Substitutions in a nanobody designed against an HPr family phosphocarrier protein

The target, an HPr family phosphocarrier protein from Lachnospiraceae: MSEIKIRLDADGIVDFVKAATECDFDIDVHCERIHVDGKSILGMMNMDLNHVLTVQYYGYSVRFEEMLARYAVA

The starting binder, a 118-residue nanobody: QVQLQESGGGLVQAGGSLRLSCAASGTSSPILIAGWYRQAPGKERELVAGILNDGTAEYADSVKSRFTISRDNAKNTVYLQMNSLKPEDTAVYYCAALFRGLPPEPYWGQGTQVTVSS

Co-folded model of the target and the binder:
Amino acid sequence: MSEIKIRLDADGIVDFVKAATECDFDIDVHCERIHVDGKSILGMMNMDLNHVLTVQYYGYSVRFEEMLARYAVA
Amino acid sequence: QVQLQESGGGLVQAGGSLRLSCAASGTSSPILIAGWYRQAPGKERELVAGILNDGTAEYADSVKSRFTISRDNAKNTVYLQMNSLKPEDTAVYYCAALFRGLPPEPYWGQGTQVTVSS
Repeated sequence: MSEIKIRLDADGIVDFVKAATECDFDIDVHCERIHVDGKSILGMMNMDLNHVLTVQYYGYSVRFEEMLARYAVA
Repeated sequence: QVQLQESGGGLVQAGGSLRLSCAASGTSSPILIAGWYRQAPGKERELVAGILNDGTAEYADSVKSRFTISRDNAKNTVYLQMNSLKPEDTAVYYCAALFRGLPPEPYWGQGTQVTVSS
């Protein structure tokens, strides 16, 4: 299982969903106890974007990893 | 001040059609992500359809093939075409959107009632 912390703005949500939808594995995004499907446009839009989001997944995609690196929190 | 204005709701017989509109005003910033939710009495609000700025769309299974989300970027407006309506589609429909360059919190309309009679 892979886990990374990110911060997204509105353009970041677009990048995230597009890259996530290309993956053939499930992607979970959560803040505290609220979980959404990382491939869901409306789910991701309703996350509290002023907070750091935790992304969890089991799988690998080079394009998804490159997108995540752009928004990673150090 | 940014506002989303919903229109097009009303009373319609089962099998009929309605077209909802959600127009953004009070900003020149484009909608990046928009969508429609609905809430029936006694139920939780549910996702209906979403659309990205490039036209990529998502639909709830319950409305797939019957509803079509679309957008007109020149008018900063999002539409929901609802065909083959069923009594189960009765709900208040809400538009929500995120805008480029504005705070990354969704803006919501006040909702429009759709009532489908049998």

The site on the target was largely helical. It offered nonpolar side chains, including Ala10, Ile13, Val14, Ile41, Leu42, Met45 and Leu49, alongside polar ones such as Asp9, Asp11, Lys18, Ser40 and Asn46. Residues are numbered sequentially along each chain, not by an antibody scheme.

All structures were generated by a model, and the effects on binding were predicted from them rather than measured. Each step altered the reference, meaning the best design up to that point, and was compared with it.

Step 1. L52R replaced the binder's CDR2 leucine, which packed against the target's Ile41. With L52R in the binder, predicted affinity fell steeply, and the reference stayed. No reliable pose emerged, so the arginine's contacts were unknown. A long, charged side chain was probably a poor partner for isoleucine.

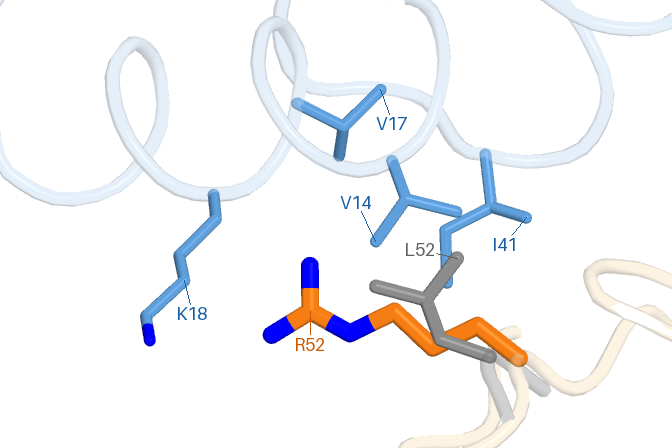
L52R near the target's Val14, Val17, Lys18 and Ile41, with the old side chain gray, the new one orange and target residues blue. In every panel, a dashed line is a polar contact in that particular model; some don't hold up in repeat predictions, and the text doesn't count them.

Step 2. L52E put a negative charge in place of the same leucine beside the target's Ile41. Per the model, L52E probably lowered affinity a great deal, and it was set aside. Again the binder could not be placed with confidence. Since both charges fared badly, the position seemed to need nonpolar character, even with the target's Lys18 nearby.

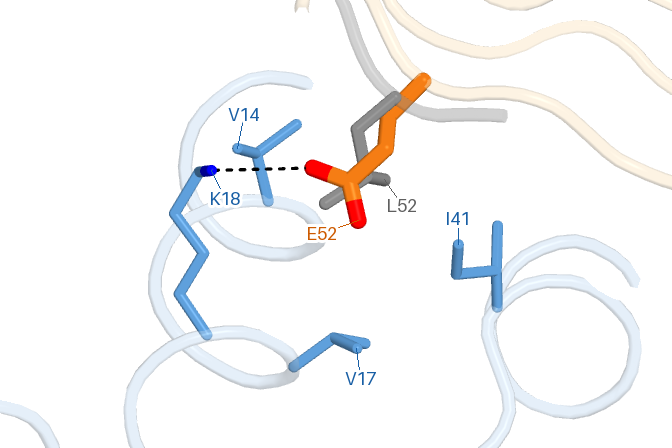
L52E with the target's Val14, Val17, Lys18 and Ile41.

Step 3. G50F added an aromatic ring in the binder's CDR2, where glycine had only grazed the target's Ile41 and Leu42. The takeaway for G50F was that predicted binding deteriorated, so glycine remained. Phe50 did pack against the target's Ile41 and Met45, but its bulk may have crowded a spot where the proteins already fitted closely.

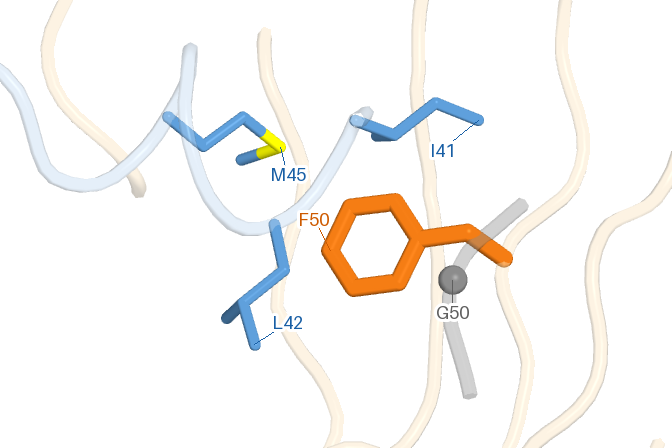
G50F with the target's Ile41, Leu42 and Met45.

Step 4. A34G removed a methyl group from the binder's CDR1, where alanine lay in marginal contact with the target's Met45. The A34G variant brought neither gain nor loss in predicted binding and was not adopted. Gly34 brushed the target's Leu42, while the binder's Leu98 and Pro106 gained packing on the target's Ala10 and Met45, respectively. The methyl group apparently mattered little.

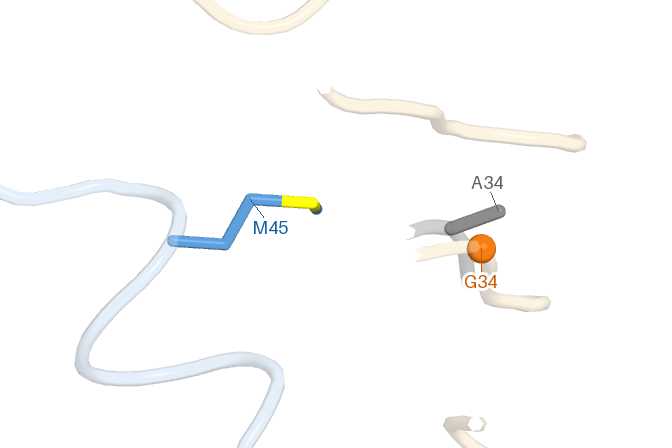
A34G with the target's Met45.

Step 5. E58L replaced a binder CDR2 glutamate that packed on the target's Ser40 and Ile41 and hydrogen-bonded to Ser40 and the backbone of Ile41 and Leu42. When leucine went in, predicted affinity dropped sharply, and the reference was retained. The model found no dependable pose. A carboxylate can accept hydrogen bonds from hydroxyls and backbone amides, whereas leucine cannot, so the substitution likely removed an anchor.

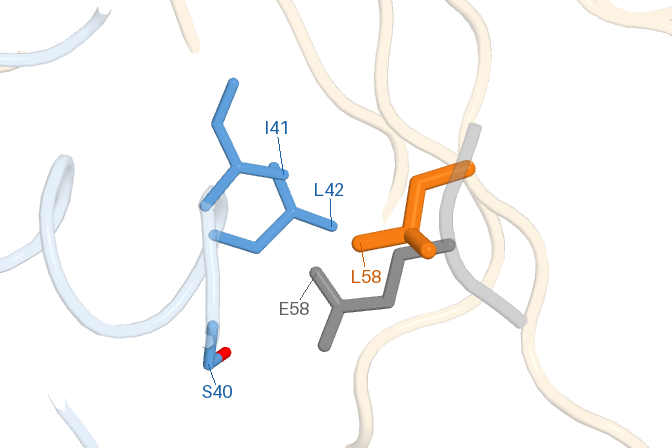
E58L with the target's Ser40, Ile41 and Leu42.

Step 6. P106F exchanged a binder CDR3 proline that scarcely reached the target's Met45. According to the model, P106F probably boosted affinity greatly, and this design became the reference. Phe106 packed on the target's Met45. Elsewhere, the binder's Leu47 gained the target's Met45, the binder's Leu98 gained Ala10, and the binder's Ile33 traded Val14 for Ile41. Aromatic rings pair well with methionine, and this one plausibly covered nonpolar surface that proline had left exposed.

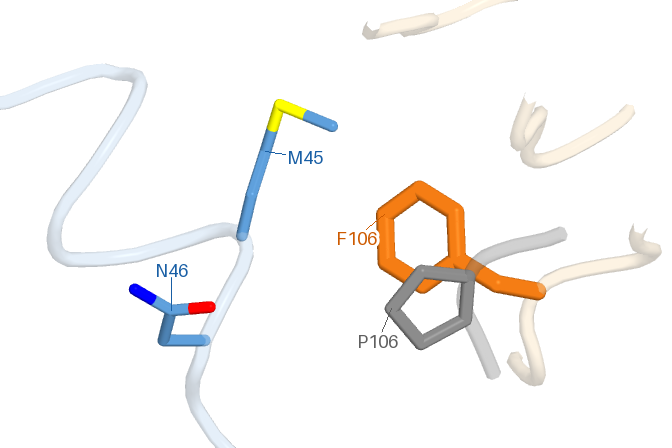
P106F with the target's Met45 and Asn46.

Step 7. L98A shortened a binder CDR3 leucine that now rested on the target's Ala10. The upshot of L98A was improved predicted binding, and it joined P106F in the reference. Ala98 hardly touched the target's Ala10, but the binder's Phe106 gained packing on the target's Ile13 and Leu49, while the binder's Ile33 lost Ile13 and Ile41. Trimming the leucine may have let the ring settle more fully against the target.

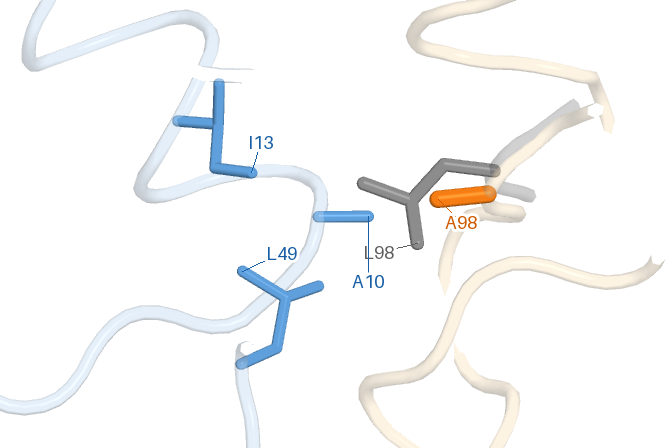
L98A with the target's Ala10, Ile13 and Leu49.

Step 8. E105L changed a binder CDR3 glutamate that had hydrogen-bonded to the target's Asn50 at the start but now only skimmed Leu49. The E105L variant was predicted to bind about as well as the reference and was left behind. Leu105 packed on the target's Asp9, Ala10, Ile13 and Leu49. Why this added packing brought no benefit was not evident from the contacts.

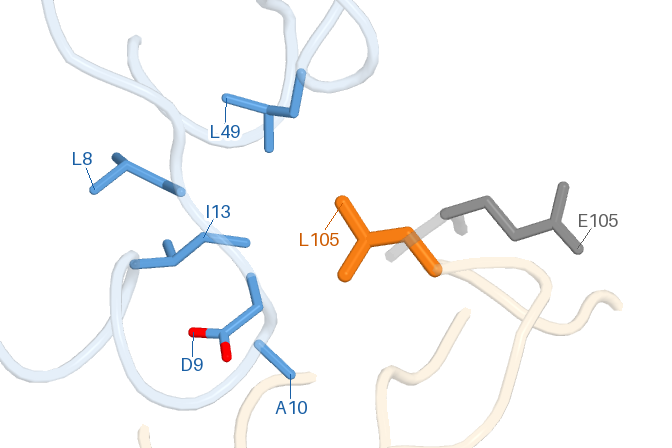
E105L with the target's Leu8, Asp9, Ala10, Ile13 and Leu49.

Step 9. G35Y placed tyrosine in the binder's CDR1, where glycine had lightly touched the target's Met45. Putting in G35Y made predicted affinity fall a long way, so glycine was kept. Tyr35 packed on the target's Met45, and the binder's Ile33 gained Ala10 and Ile13. However, the binder's Leu47 lost the target's Leu42 and Met45, and the hydrogen bond to the target's Asn46 passed from the binder's Tyr37 to its Arg45. The ring probably wedged the framework out of position.

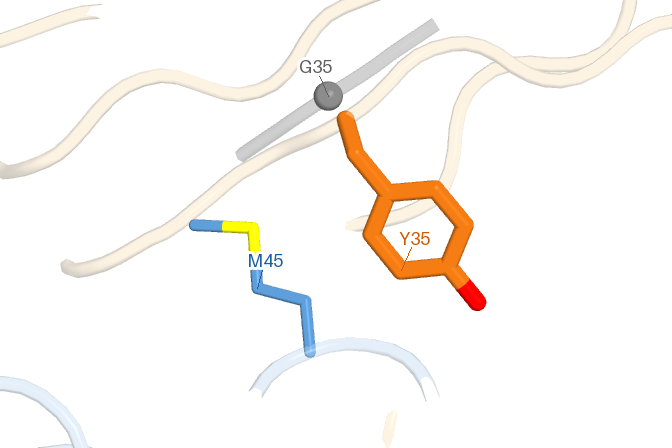
G35Y with the target's Met45.

Step 10. F106D substituted aspartate for the binder's ring lying on the target's Ile13, Met45 and Leu49. In the model, F106D probably cut affinity severely, and phenylalanine stayed. Asp106 made no lasting contact with the target. The binder's Ile33 gained the target's Ile13 and Val14, but the binder's Tyr37 lost its hydrogen bond to Asn46 and its Arg100 stopped packing on Asp11. As with proline, a small side chain seemed unable to cover this nonpolar patch, and charge likely compounded the problem.

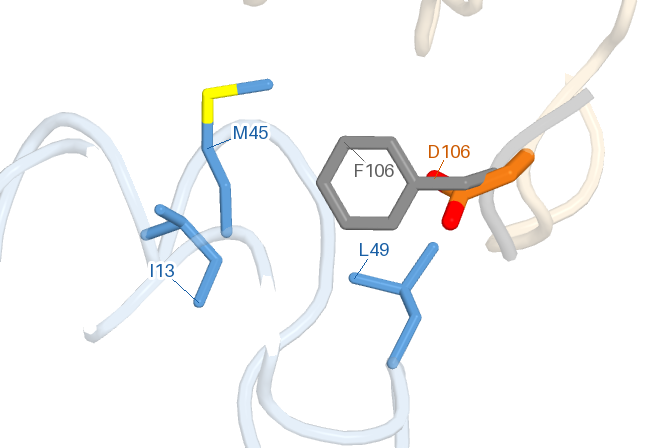
F106D with the target's Ile13, Met45 and Leu49.

Step 11. I51Y enlarged a binder CDR2 residue that made only glancing contact with the target's Ile41. The lesson of I51Y was that computed binding worsened, leaving the reference unchanged. Tyr51 was equally peripheral. The binder's Ile33 and Leu52 gained packing, but its Tyr37 lost the hydrogen bond to the target's Asn46 and its Phe106 lost the target's Ile13. The effect was presumably indirect, perhaps through a shift in the loop.

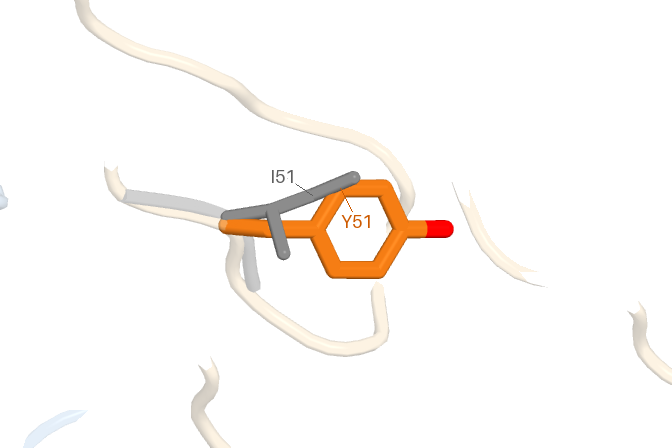
I51Y, with no target residue close enough to be drawn.

Step 12. G50Y returned to the binder's Gly50, now faintly touching the target's Ile41, Leu42 and Met45. The G50Y variant was predicted to bind far worse and was dropped. It yielded no trustworthy pose. Together with G50F, this suggested that the position had too little room for an aromatic ring.

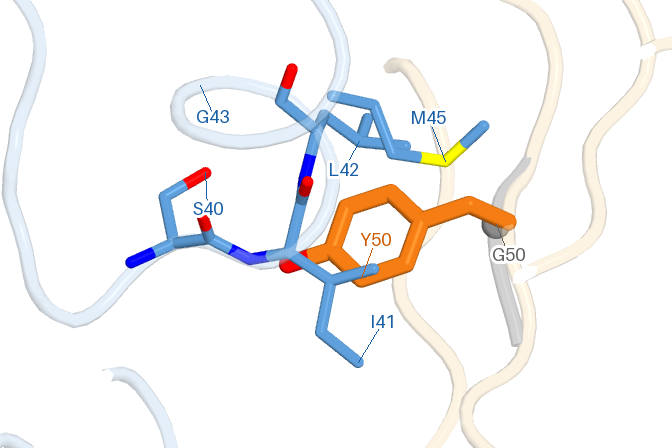
G50Y, laid onto the earlier design's pose, with the target's Ser40, Ile41, Leu42, Gly43 and Met45.

Step 13. L32I moved the branch point of a binder CDR1 side chain that packed on the target's Ala10 and Asp11. With L32I in place, predicted affinity held, and the reference did not change. Ile32 kept the same partners, while the binder's Leu52 gained the target's Val14 and its Phe106 lost the target's Ile13. The two isomers appeared to do much the same job.

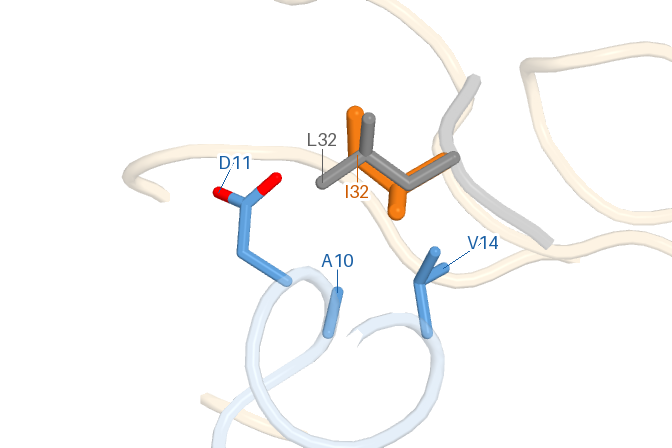
L32I with the target's Ala10, Asp11 and Val14.

Step 14. L32M gave a longer, unbranched side chain to the same binder position over the target's Ala10 and Asp11. Per the model, L32M probably raised affinity, and it entered the reference. Met32 retained both partners and reached the target's Val14, while the binder's Ile33 regained the target's Ile13 and Ile41. Methionine's length and flexibility may have supplied reach that leucine and isoleucine lacked.

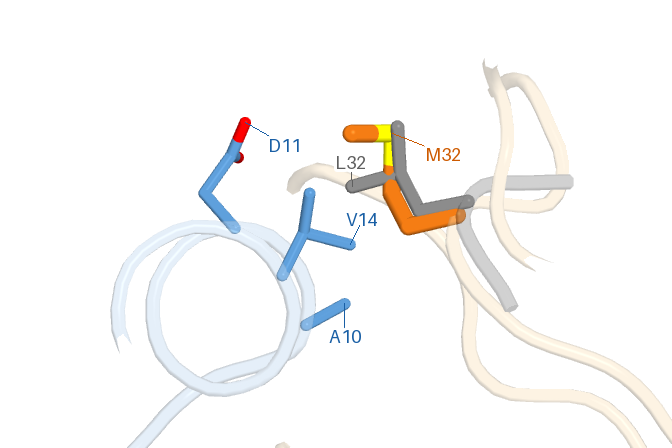
L32M with the target's Ala10, Asp11 and Val14.

Step 15. Y59L replaced a binder CDR2 tyrosine at the fringe of the target's Leu42. The takeaway for Y59L was that predicted binding held steady, so it was not carried forward. Leu59 also had little contact with that residue, although the binder's Glu58 regained a hydrogen bond to its backbone. The side chain at 59 seemed to contribute little directly.

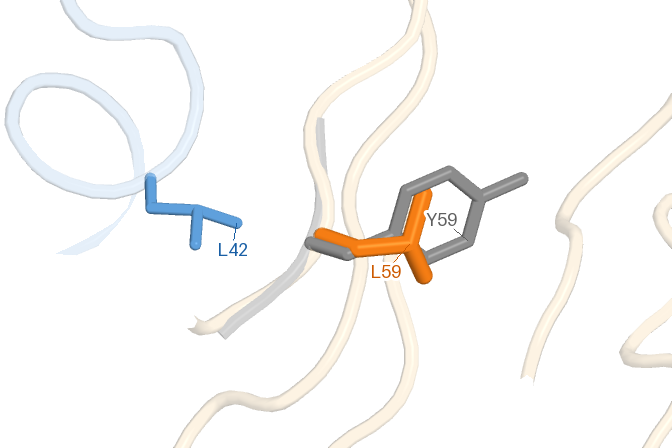
Y59L with the target's Leu42.

Step 16. L52I swapped the binder's leucine against the target's Ile41 for its isomer. The L52I variant showed no real change in predicted binding, and leucine was retained. Ile52 packed on the target's Val14 and Lys18 as well as Ile41. Unlike arginine and glutamate, it preserved the nonpolar character, which apparently mattered more than the exact shape.

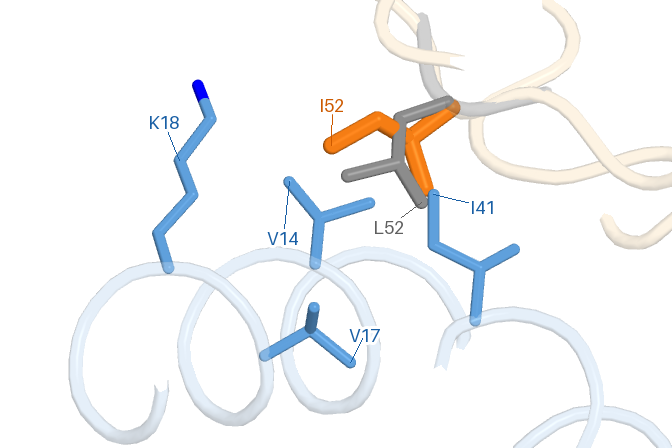
L52I with the target's Val14, Val17, Lys18 and Ile41.

The best design overall was L32M/L98A/P106F, which had a confidently modelled interface and was predicted to bind far better than the starting nanobody.

Its sequence: QVQLQESGGGLVQAGGSLRLSCAASGTSSPIMIAGWYRQAPGKERELVAGILNDGTAEYADSVKSRFTISRDNAKNTVYLQMNSLKPEDTAVYYCAAAFRGLPPEFYWGQGTQVTVSS

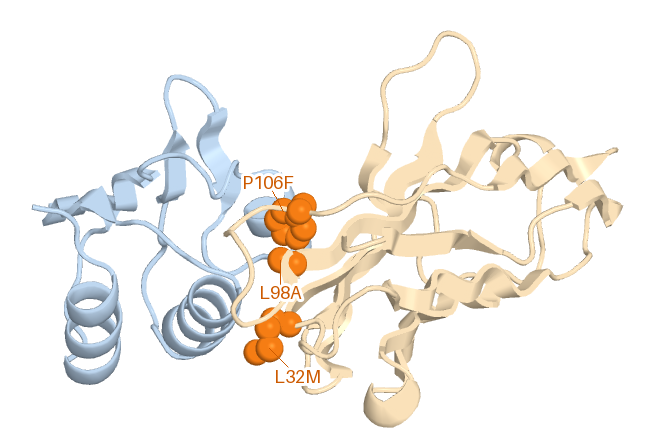
The whole final complex, with the target pale blue, the binder pale orange and the side chains that differ from the start as orange spheres.

For this target, the predictions favored nonpolar packing supported by polar anchors. They favored phenylalanine at binder position 106, against the target's Met45 and Leu49, with a small residue at binder position 98 alongside it. They preferred methionine at binder position 32, spanning the target's Ala10, Asp11 and Val14, and accepted leucine or isoleucine at 52, against the target's Ile41. Glutamate was favored at binder position 58, hydrogen-bonding to the target's Ser40 and Ile41 backbone.

Other modelled contacts were never tested by substitution. The binder's Ile33 and Leu47 added nonpolar packing, its Tyr37 hydrogen-bonded to the target's Asn46, and its Asp54 and Arg100 formed salt bridges with the target's Lys18 and Asp11, respectively.

In the binder, the predictions argued against charge at 52, aspartate at 106, loss of the carboxylate at 58, and aromatic bulk at 35, 50 or 51. Extra contacts alone did not ensure better predicted binding; added bulk appeared to help only where there was room for it.